# Fitting a nanobody to a loop and helix of an HMA domain

The surface this binder covers is a short loop and the adjoining helix on an HMA domain-containing protein from a Pseudomonadota bacterium. The binder is a nanobody, with variable loops called CDR1, CDR2 and CDR3. Every structure and every change in binding here is computed, not measured.

Target sequence: MRAVVIAISGMNNAAVARSVRSALELIRGVQDVEVRPQSAEAHVRFDPELVDDWQLCRAVQAVGCRGELRT

Starting nanobody: EVQLVESGGGLVQPGGSLRLSCAASGRLSSIGVMGWYRQAPGKGRELVAGIFTDDGSTGYADSVKGRFTISRDNAKNTLYLQMNSLRPEDTAVYYCAFKDSPNIVKLERNYRYWGQGTLVTVSS

The two are predicted to dock like this:
């Protein structure tokens, strides 16, 4: 298991935040998602044998946000 | 069968710009990733930018974010890499590559098709 923090631009309301959470949770290999609107972040735990960070950022993009990996 | 041909490499001063092109022959899968890899002297290949062929989503390595832009002209079946604010550490052979699956984007061995490479040298 691997954990990352994704900085998210454009996550301006609760509906968008819920969409970000749902998009990430649907990816095979993602185990836990915590969306923190206050800090504009998503904390994601995932299986690196099934998904990588480029796929996670793609999911954030698909919601209409911009995702940028921290760390 | 797909063939990829890169062009646009050359010598440029720090702070300069170059635009790389990758012409694809043959039919690319509607699901996959087109990417630009680079290999600096004495180093392994690094994925610097990728574009998903189904929805056009893009990704970038941290070292090039804000300076490089990947784009695709579907009508010309051509992938581009606009490289701005070039630095000496961007010196590398740049390769165009394609994989027909969106999974594990950074895994080099999953890319089935590769171009010959085009050399970019950033030096004063």
């Amino acid at each position: 298991m691997r954990a990352v923090v994704i900085a998210i631009s454009g996550m301006n309301n609760a509906a968008v935040a819920r969409s970000v959470r749902s998009a990430l949770e649907l990816i095979r290999g993602v185990q836990d998602v915590e969306v923190r609107p206050q800090s504009a972040e998503a904390h994601v735990r995932f299986d690196p044998e099934l998904v990588d960070d480029w796929q996670l950022c793609r999911a954030v993009q698909a919601v209409g946000c911009r995702g940028e990996l921290r760390t | 069968e797909v063939q990829l041909v890169e062009s646009g490499g050359g010598l440029v001063q720090p702070g300069g710009s170059l635009r790389l092109s990758c012409a694809a022959s043959g039919r690319l899968s509607s699901i996959g990733v087109m990417g630009w890899y680079r290999q600096a002297p004495g180093k392994g290949r690094e994925l610097v930018a990728g574009i998903f062929t189904d929805d056009g989503s893009t990704g970038y390595a941290d070292s090039v974010k804000g300076r490089f832009t990947i784009s695709r002209d579907n009508a010309k079946n051509t992938l581009y890499l606009q490289m701005n604010s070039l630095r000496p550490e961007d010196t590398a052979v740049y390769y165009c590559a394609f994989k027909d699956s969106p999974n594990i984007v950074k895994l080099e061995r999953n890319y089935r098709y590769w171009g010959q490479g085009t050399l970019v040298t950033v030096s004063s």

Numbering runs sequentially along each chain, without an antibody scheme. The target loop spans Pro48 to Asp52, and the helix presents Asp53, Trp54, Gln55, Cys57, Arg58 and Gln61. All replacements are in the binder. Each trial modifies the reference, the best design so far, and is judged against it.

## CDR3 and CDR2

Problem 1. Suppose Asn103 to Thr is present in CDR3 of the starting design, which has no reliable pose on the target. Is the binder predicted to become poorer?

Solution. No, it is about as good as before. Its placement remains uncertain, so contacts offer no explanation. The reference stays.

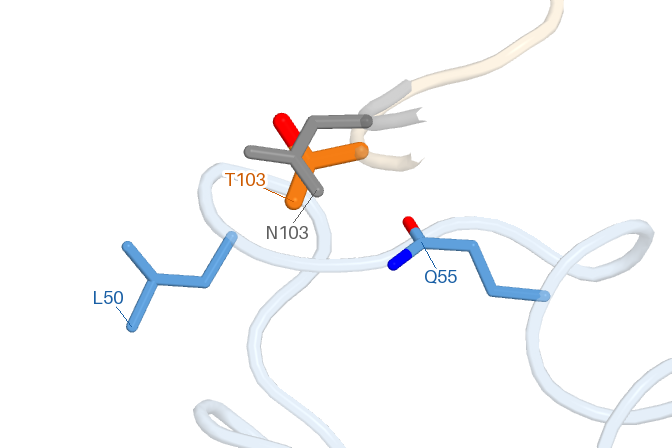
Asn103 to Thr near target Leu50 and Gln55, with the old side chain gray, the new one orange and target residues blue. Here and below, any dashes link polar atoms that lie close in one sampled model; a bond that most other predictions lack is treated as absent in the text.

Problem 2. Lys106, also in CDR3, has no contacts that can be trusted in the starting design. What does Lys106 to Pro do to binding?

Solution. It weakens predicted binding and is dropped. Proline restricts the backbone and removes its amide hydrogen, but without a dependable pose the cause is unknown.

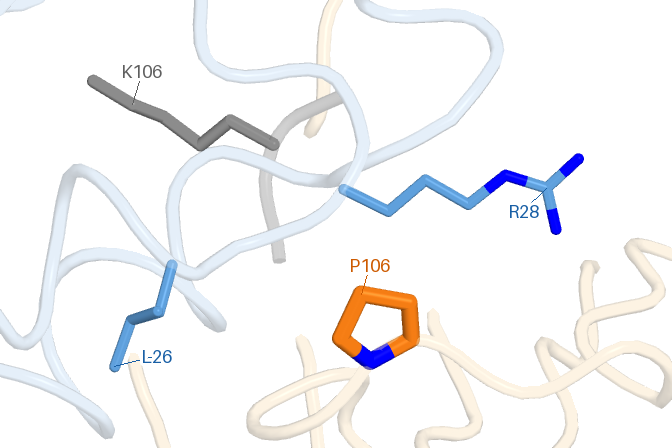
Lys106 to Pro, with the old binder laid onto the new pose near target Leu26 and Arg28.

Problem 3. Consider Gly59 to Asp in CDR2, where the glycine's partners are likewise uncertain. Does it raise, lower or preserve binding?

Solution. It lowers computed binding, so Gly59 stays. Aspartate adds bulk and charge, but no clear pose shows whether either matters.

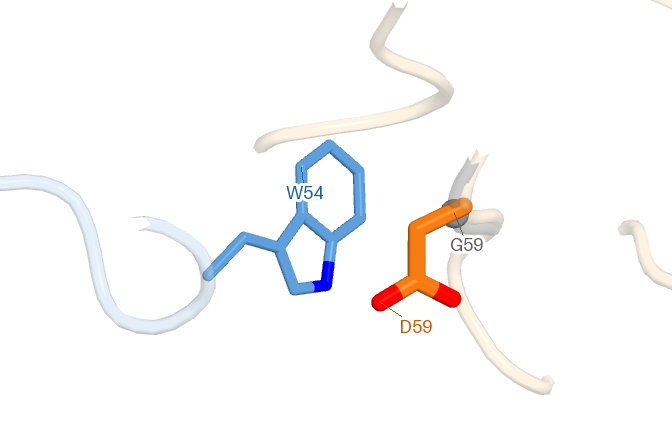
Gly59 to Asp, with the old binder laid onto the new pose near target Trp54.

Problem 4. Ser57 in CDR2 has no established partner either. Could you check whether Ser57 to Trp gives the target a stronger partner than the reference?

Solution. Yes, a stronger one is predicted, and it becomes the reference. The binder now has a credible pose, with Trp57 lying against target Trp54, Cys57, Arg58 and Gln61 and hydrogen bonding to Gln61. The broad indole ring probably anchors CDR2 by covering helix surface that serine cannot reach.

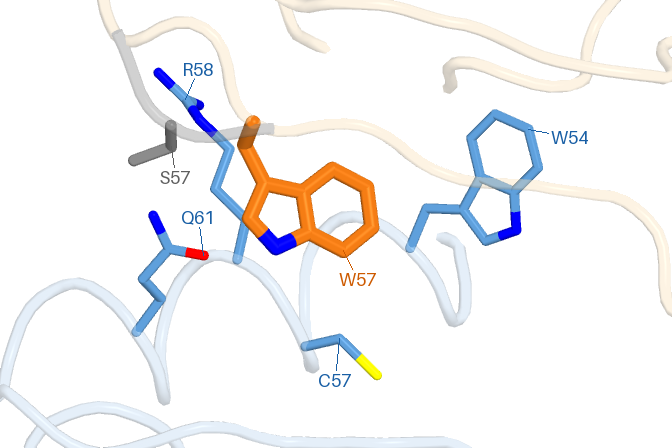
Ser57 to Trp beside target Trp54, Cys57, Arg58 and Gln61.

## Where the target loop meets the helix

Problem 5. Leu107 in CDR3 makes no lasting contact with the target. Suppose Leu107 to Ile is present. Does the binder become poorer?

Solution. No, it is predicted to be about as good as before. Isoleucine finds no steady partner either, as might be expected of a conservative swap outside the contact area. The reference keeps Leu107.

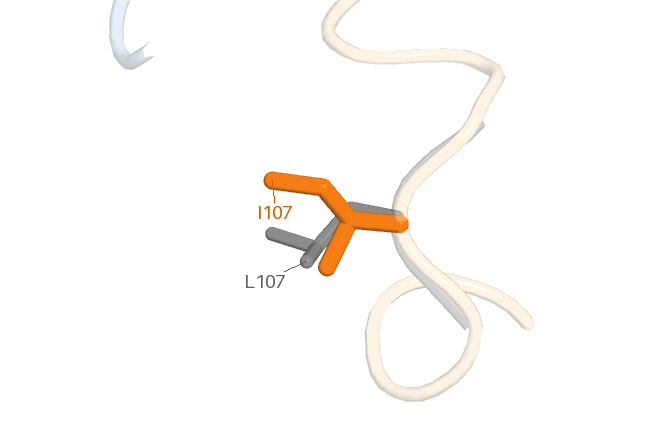
Leu107 to Ile, with no target residue near enough to draw.

Problem 6. Binder Asn103 now just grazes target Gln55. What does Asn103 to Gly do to binding?

Solution. It strengthens modelled binding and is carried forward. The Gly103 backbone hydrogen bonds to target Gln55, while the backbone of binder Ile104 gives up that partner. Ile104 gains packing against target Glu49 and Asp52, and binder Lys106 settles against Asp52 as binder Val105 stops packing there. Glycine's small size and flexibility probably let CDR3 seat itself better.

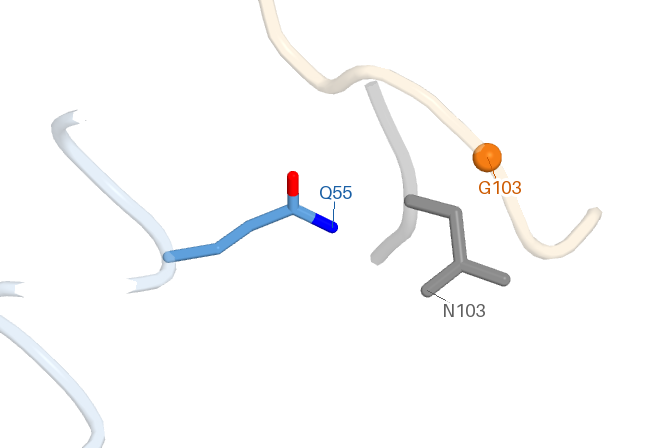
Asn103 to Gly beside target Gln55.

Problem 7. Consider Asp55 to Asn together with Lys106 to Tyr. Asp55 in CDR2 forms a salt bridge with target Arg58. Lys106 forms one with target Asp53, rests against Asp52 and Trp54, and hydrogen bonds to Asp52 through its backbone. Does the pair raise, lower or preserve binding?

Solution. It lowers predicted binding sharply and is discarded. The variant has no reliable pose. Both replacements remove a charge that complements the target, a plausible cause, but their shares cannot be separated.

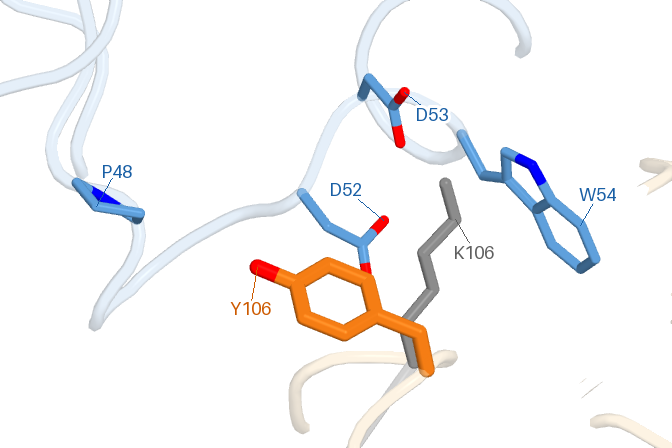
Lys106 to Tyr, with the variant laid onto the earlier pose near target Pro48, Asp52, Asp53 and Trp54.

Problem 8. Binder Ile104 lies against target Glu49, Leu50, Val51 and Asp52. Could you check whether Ile104 to Ala gives the target a stronger partner?

Solution. Yes, the computed partner is stronger and becomes the reference. Ala104 still touches target Val51 and Asp52, and its backbone now hydrogen bonds to the backbones of Glu49 and Leu50. Target Glu49 also gains packing from binder Leu107 and a salt bridge from binder Arg109. The smaller side chain probably lets the main chains approach closely enough to pair.

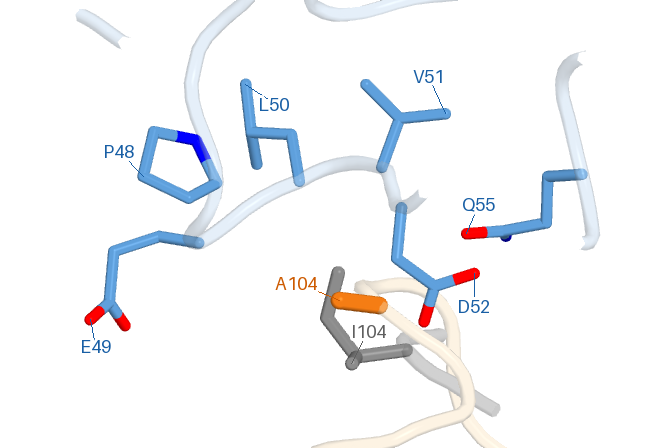
Ile104 to Ala beside target Pro48 through Asp52 and Gln55.

Problem 9. Suppose Val105 to Ser and Lys106 to Gly are both present. Val105 sits against target Trp54 and Gln55, while Lys106 touches target Asp52 and Trp54 and pairs with Asp53. Both backbones hydrogen bond to Asp52. Does the binder become poorer?

Solution. Yes, far poorer by prediction, and the reference stands. No trustworthy pose remains. Lost nonpolar surface, lost charge and a looser backbone could all contribute, and neither replacement can be singled out.

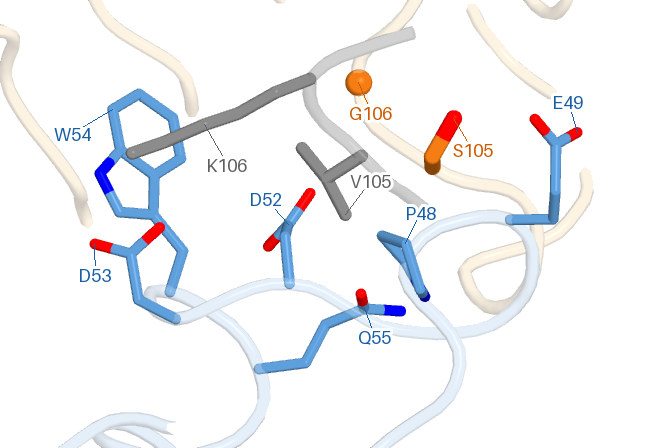
Val105 to Ser and Lys106 to Gly, with the variant laid onto the earlier pose near target Asp52, Asp53, Trp54 and Gln55.

Problem 10. Binder Ala104 pairs with the backbone of target Glu49 and Leu50 and touches Val51 and Asp52. What does Ala104 to Tyr do to binding?

Solution. It greatly weakens predicted binding, so Ala104 stays. Tyr104 hydrogen bonds to the backbone of target Pro48, touches Asp52 and uses its own backbone to bond to Gln55, but the main-chain pairing is gone. Binder Gly103 and Val105 lose their contacts with target Gln55, and binder Leu107 leaves target Glu49. As with isoleucine, bulk seems to hold the loops apart.

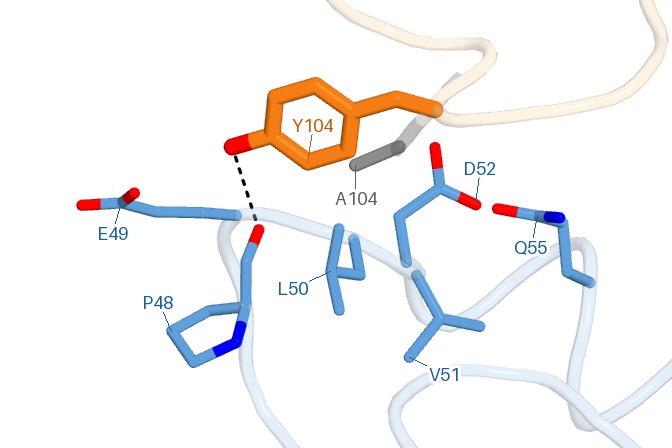
Ala104 to Tyr beside target Pro48 through Asp52 and Gln55.

## The helix face and the neighboring stretch of CDR3

Problem 11. Consider Trp57 to Ser with Val105 to Pro. Trp57 covers target Trp54, Cys57, Arg58 and Gln61. Val105 touches target Trp54 and Gln55, and its backbone bonds to Asp52. Does the pair raise, lower or preserve binding?

Solution. It lowers modelled binding severely and is not kept. Ser57 reaches only target Arg58. Pro105 rests on target Asp52 and Gln55 without the backbone bond, consistent with proline's missing amide hydrogen. Binder Phe52 gains contact with target Trp54, while binder Gly103 loses its bond to target Gln55. Either replacement could be costly, and this trial cannot apportion the loss.

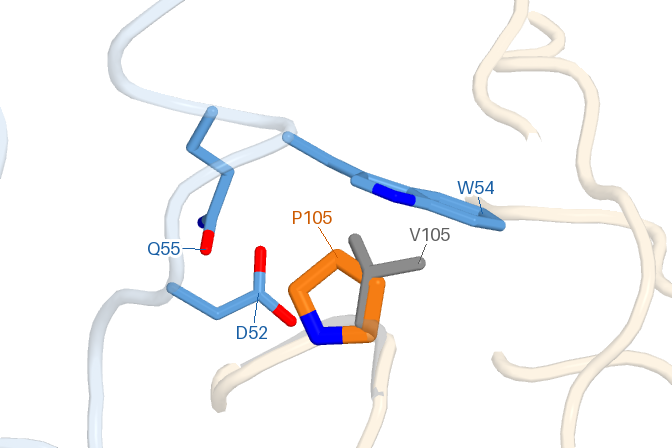
Val105 to Pro beside target Asp52, Trp54 and Gln55.

Problem 12. Asp100 in CDR3 has no persistent target contact. Could you check whether Asp100 to Glu gives the target a stronger partner?

Solution. No, an equivalent one is predicted, and the reference is unchanged. Glutamate keeps the charge and also finds no steady partner, so its extra length probably matters little.

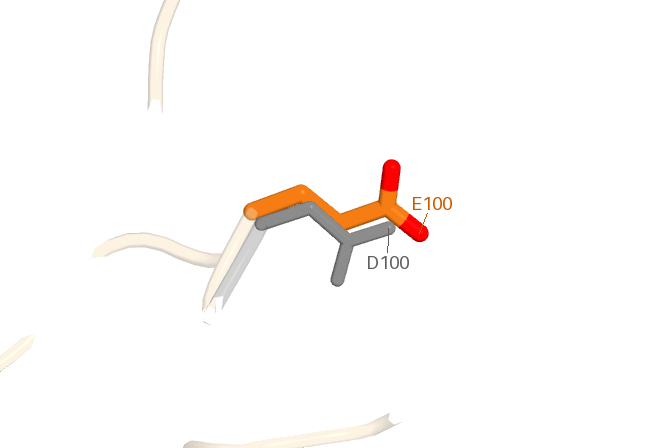
Asp100 to Glu, with no target residue within drawing range.

Problem 13. Binder Gly103 hydrogen bonds through its backbone to target Gln55. Suppose Gly103 to His is present. Does the binder become poorer?

Solution. Yes, it is expected to be much poorer, and Gly103 stays. His103 bonds to target Gln55, as do the backbones of binder Pro102 and Ala104. However, Ala104 loses its backbone pairing with target Glu49 and its packing against Val51 and Asp52. The larger residue apparently unseats its neighbor, and the new bonds do not compensate.

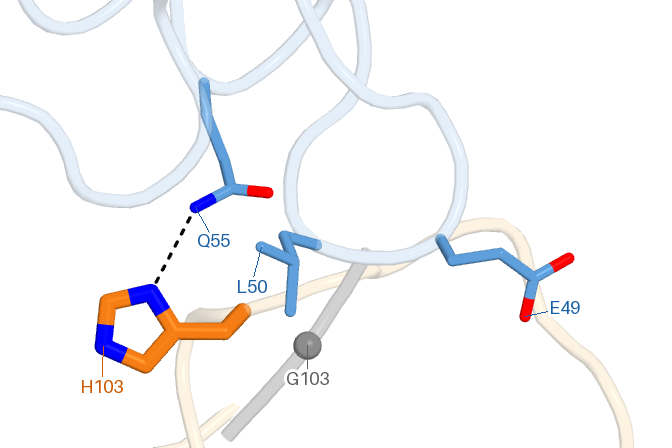
Gly103 to His beside target Glu49, Leu50 and Gln55.

Problem 14. Binder Trp57 spans target Trp54, Cys57, Arg58 and Gln61, with a hydrogen bond to Gln61. What does Trp57 to Ser alone do to binding?

Solution. It weakens computed binding greatly, so Trp57 stays. Serine retains only the contact with target Arg58. In CDR3, Gly103 loses its bond to target Gln55. Binder Ala104 gains packing against target Leu50 but loses its Glu49 bond and Asp52 contact. The tryptophan thus seems to steady the whole interface. Its removal is enough for a large loss, which leaves the effect of Pro105 in trial 11 unknown.

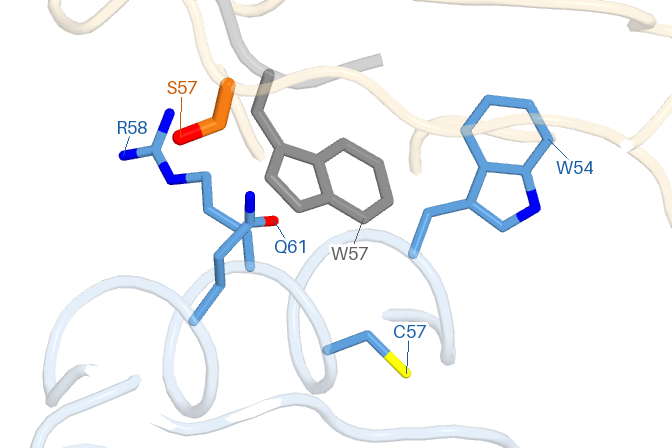
Trp57 to Ser beside target Trp54, Cys57, Arg58 and Gln61.

Problem 15. Consider Gly103 to Glu, again replacing the glycine whose backbone bonds to target Gln55. Does it raise, lower or preserve binding?

Solution. It lowers predicted binding steeply and is dropped. Glu103 only brushes target Leu50 and Gln55. Binder Ala104 gains packing against target Leu50 and a backbone bond to Gln55, but loses the same contacts as with histidine. That shared pattern suggests a problem of size or backbone shape, perhaps compounded by repulsion from the acidic target loop.

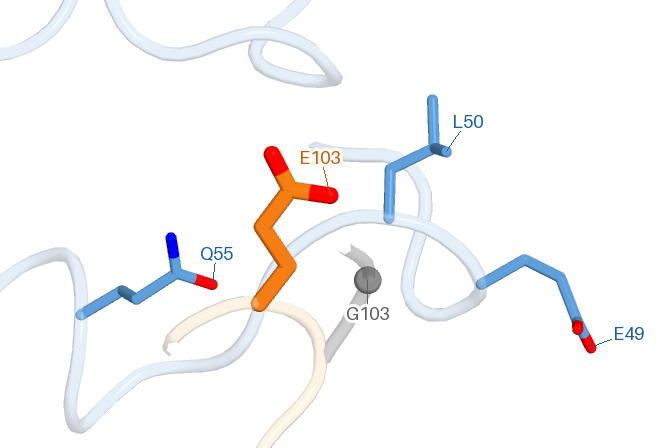
Gly103 to Glu beside target Glu49, Leu50 and Gln55.

## The target's acidic patch and the binder's periphery

Problem 16. Binder Lys106 touches target Asp52 and Trp54, bonds to Asp52 through its backbone and forms a salt bridge with Asp53. Could you check whether Lys106 to Met gives the target a stronger partner?

Solution. No, a weaker one is predicted, and Lys106 stays. Methionine preserves the packing and the backbone bond but cannot form the salt bridge. This suggests that the positive charge itself is useful.

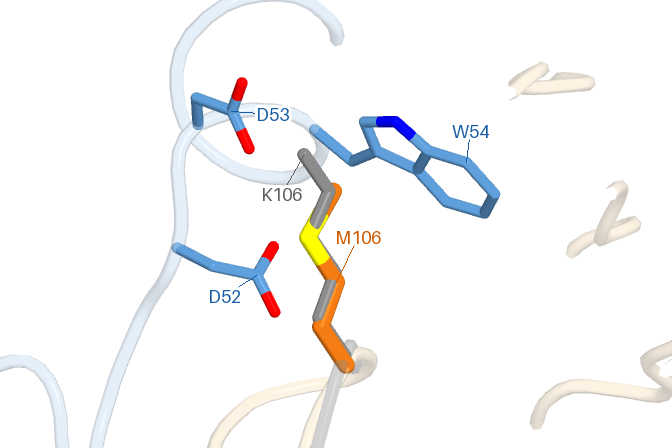
Lys106 to Met beside target Asp52, Asp53 and Trp54.

Problem 17. Suppose Ile31 to Thr and Leu107 to Ile are both present. Ile31 in CDR1 has no stable target contact, while Leu107 now rests against target Glu49. Does the binder become poorer?

Solution. No, it is predicted to be better, and both replacements are kept. Thr31 has no steady partner and Ile107 still touches target Glu49, so contacts do not explain the gain. Leu107 to Ile is neutral in trial 5, but that reference lacks the Glu49 contact, so neither replacement can take sole credit.

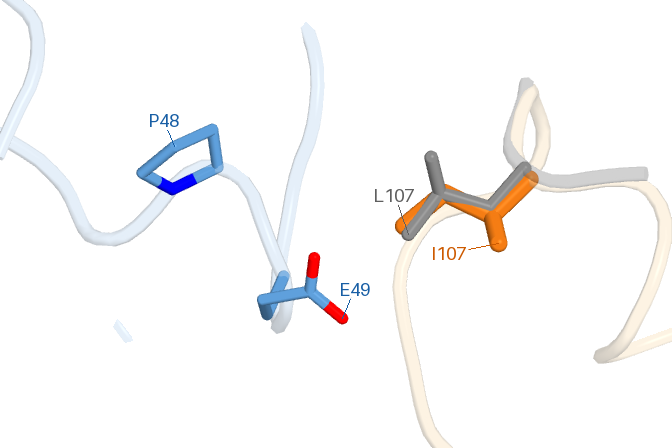
Leu107 to Ile beside target Pro48 and Glu49.

## The whole interface

The best design is that of trial 17, which carries Ile31 to Thr, Ser57 to Trp, Asn103 to Gly, Ile104 to Ala and Leu107 to Ile. It is predicted to bind far better than the start, and its interface is modelled with confidence.

Final nanobody: EVQLVESGGGLVQPGGSLRLSCAASGRLSSTGVMGWYRQAPGKGRELVAGIFTDDGWTGYADSVKGRFTISRDNAKNTLYLQMNSLRPEDTAVYYCAFKDSPGAVKIERNYRYWGQGTLVTVSS

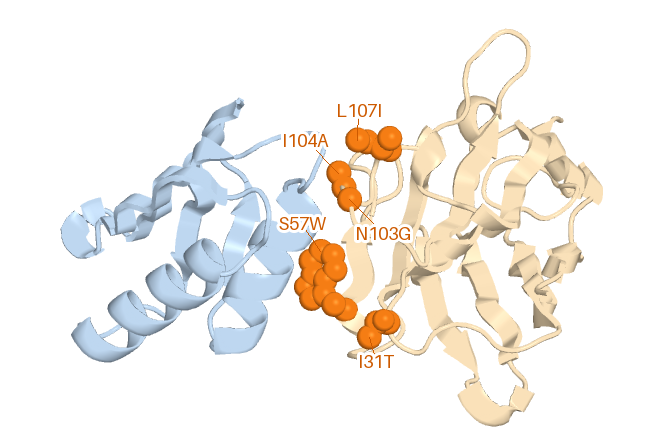
The final complex, with the target pale blue, the binder pale orange and side chains that differ from the start as orange spheres.

Against the target helix, the predictions favor a large aromatic side chain at binder position 57, where tryptophan both packs and hydrogen bonds. Nearby, binder Asp54 and Asp55 form salt bridges with target Arg58, binder Phe52 meets target Gln55 and Arg58, and framework Leu47 touches target Trp54. None of these supporting residues is tested alone.

Along the target loop, the predictions favor small residues that allow backbone hydrogen bonds: glycine at binder position 103 and alanine at 104. They also favor a long, positive side chain at 106, facing target Asp53. Binder Val105 and Ile107 supply packing and binder Arg109 pairs with target Glu49, although their individual worth is unresolved.

The changes to avoid, by these predictions, are adding bulk at binder positions 103 or 104, shrinking Trp57 to serine and removing the charge of Lys106. New side-chain contacts appear to be a poor trade when they disturb the backbone pairing between CDR3 and the target loop.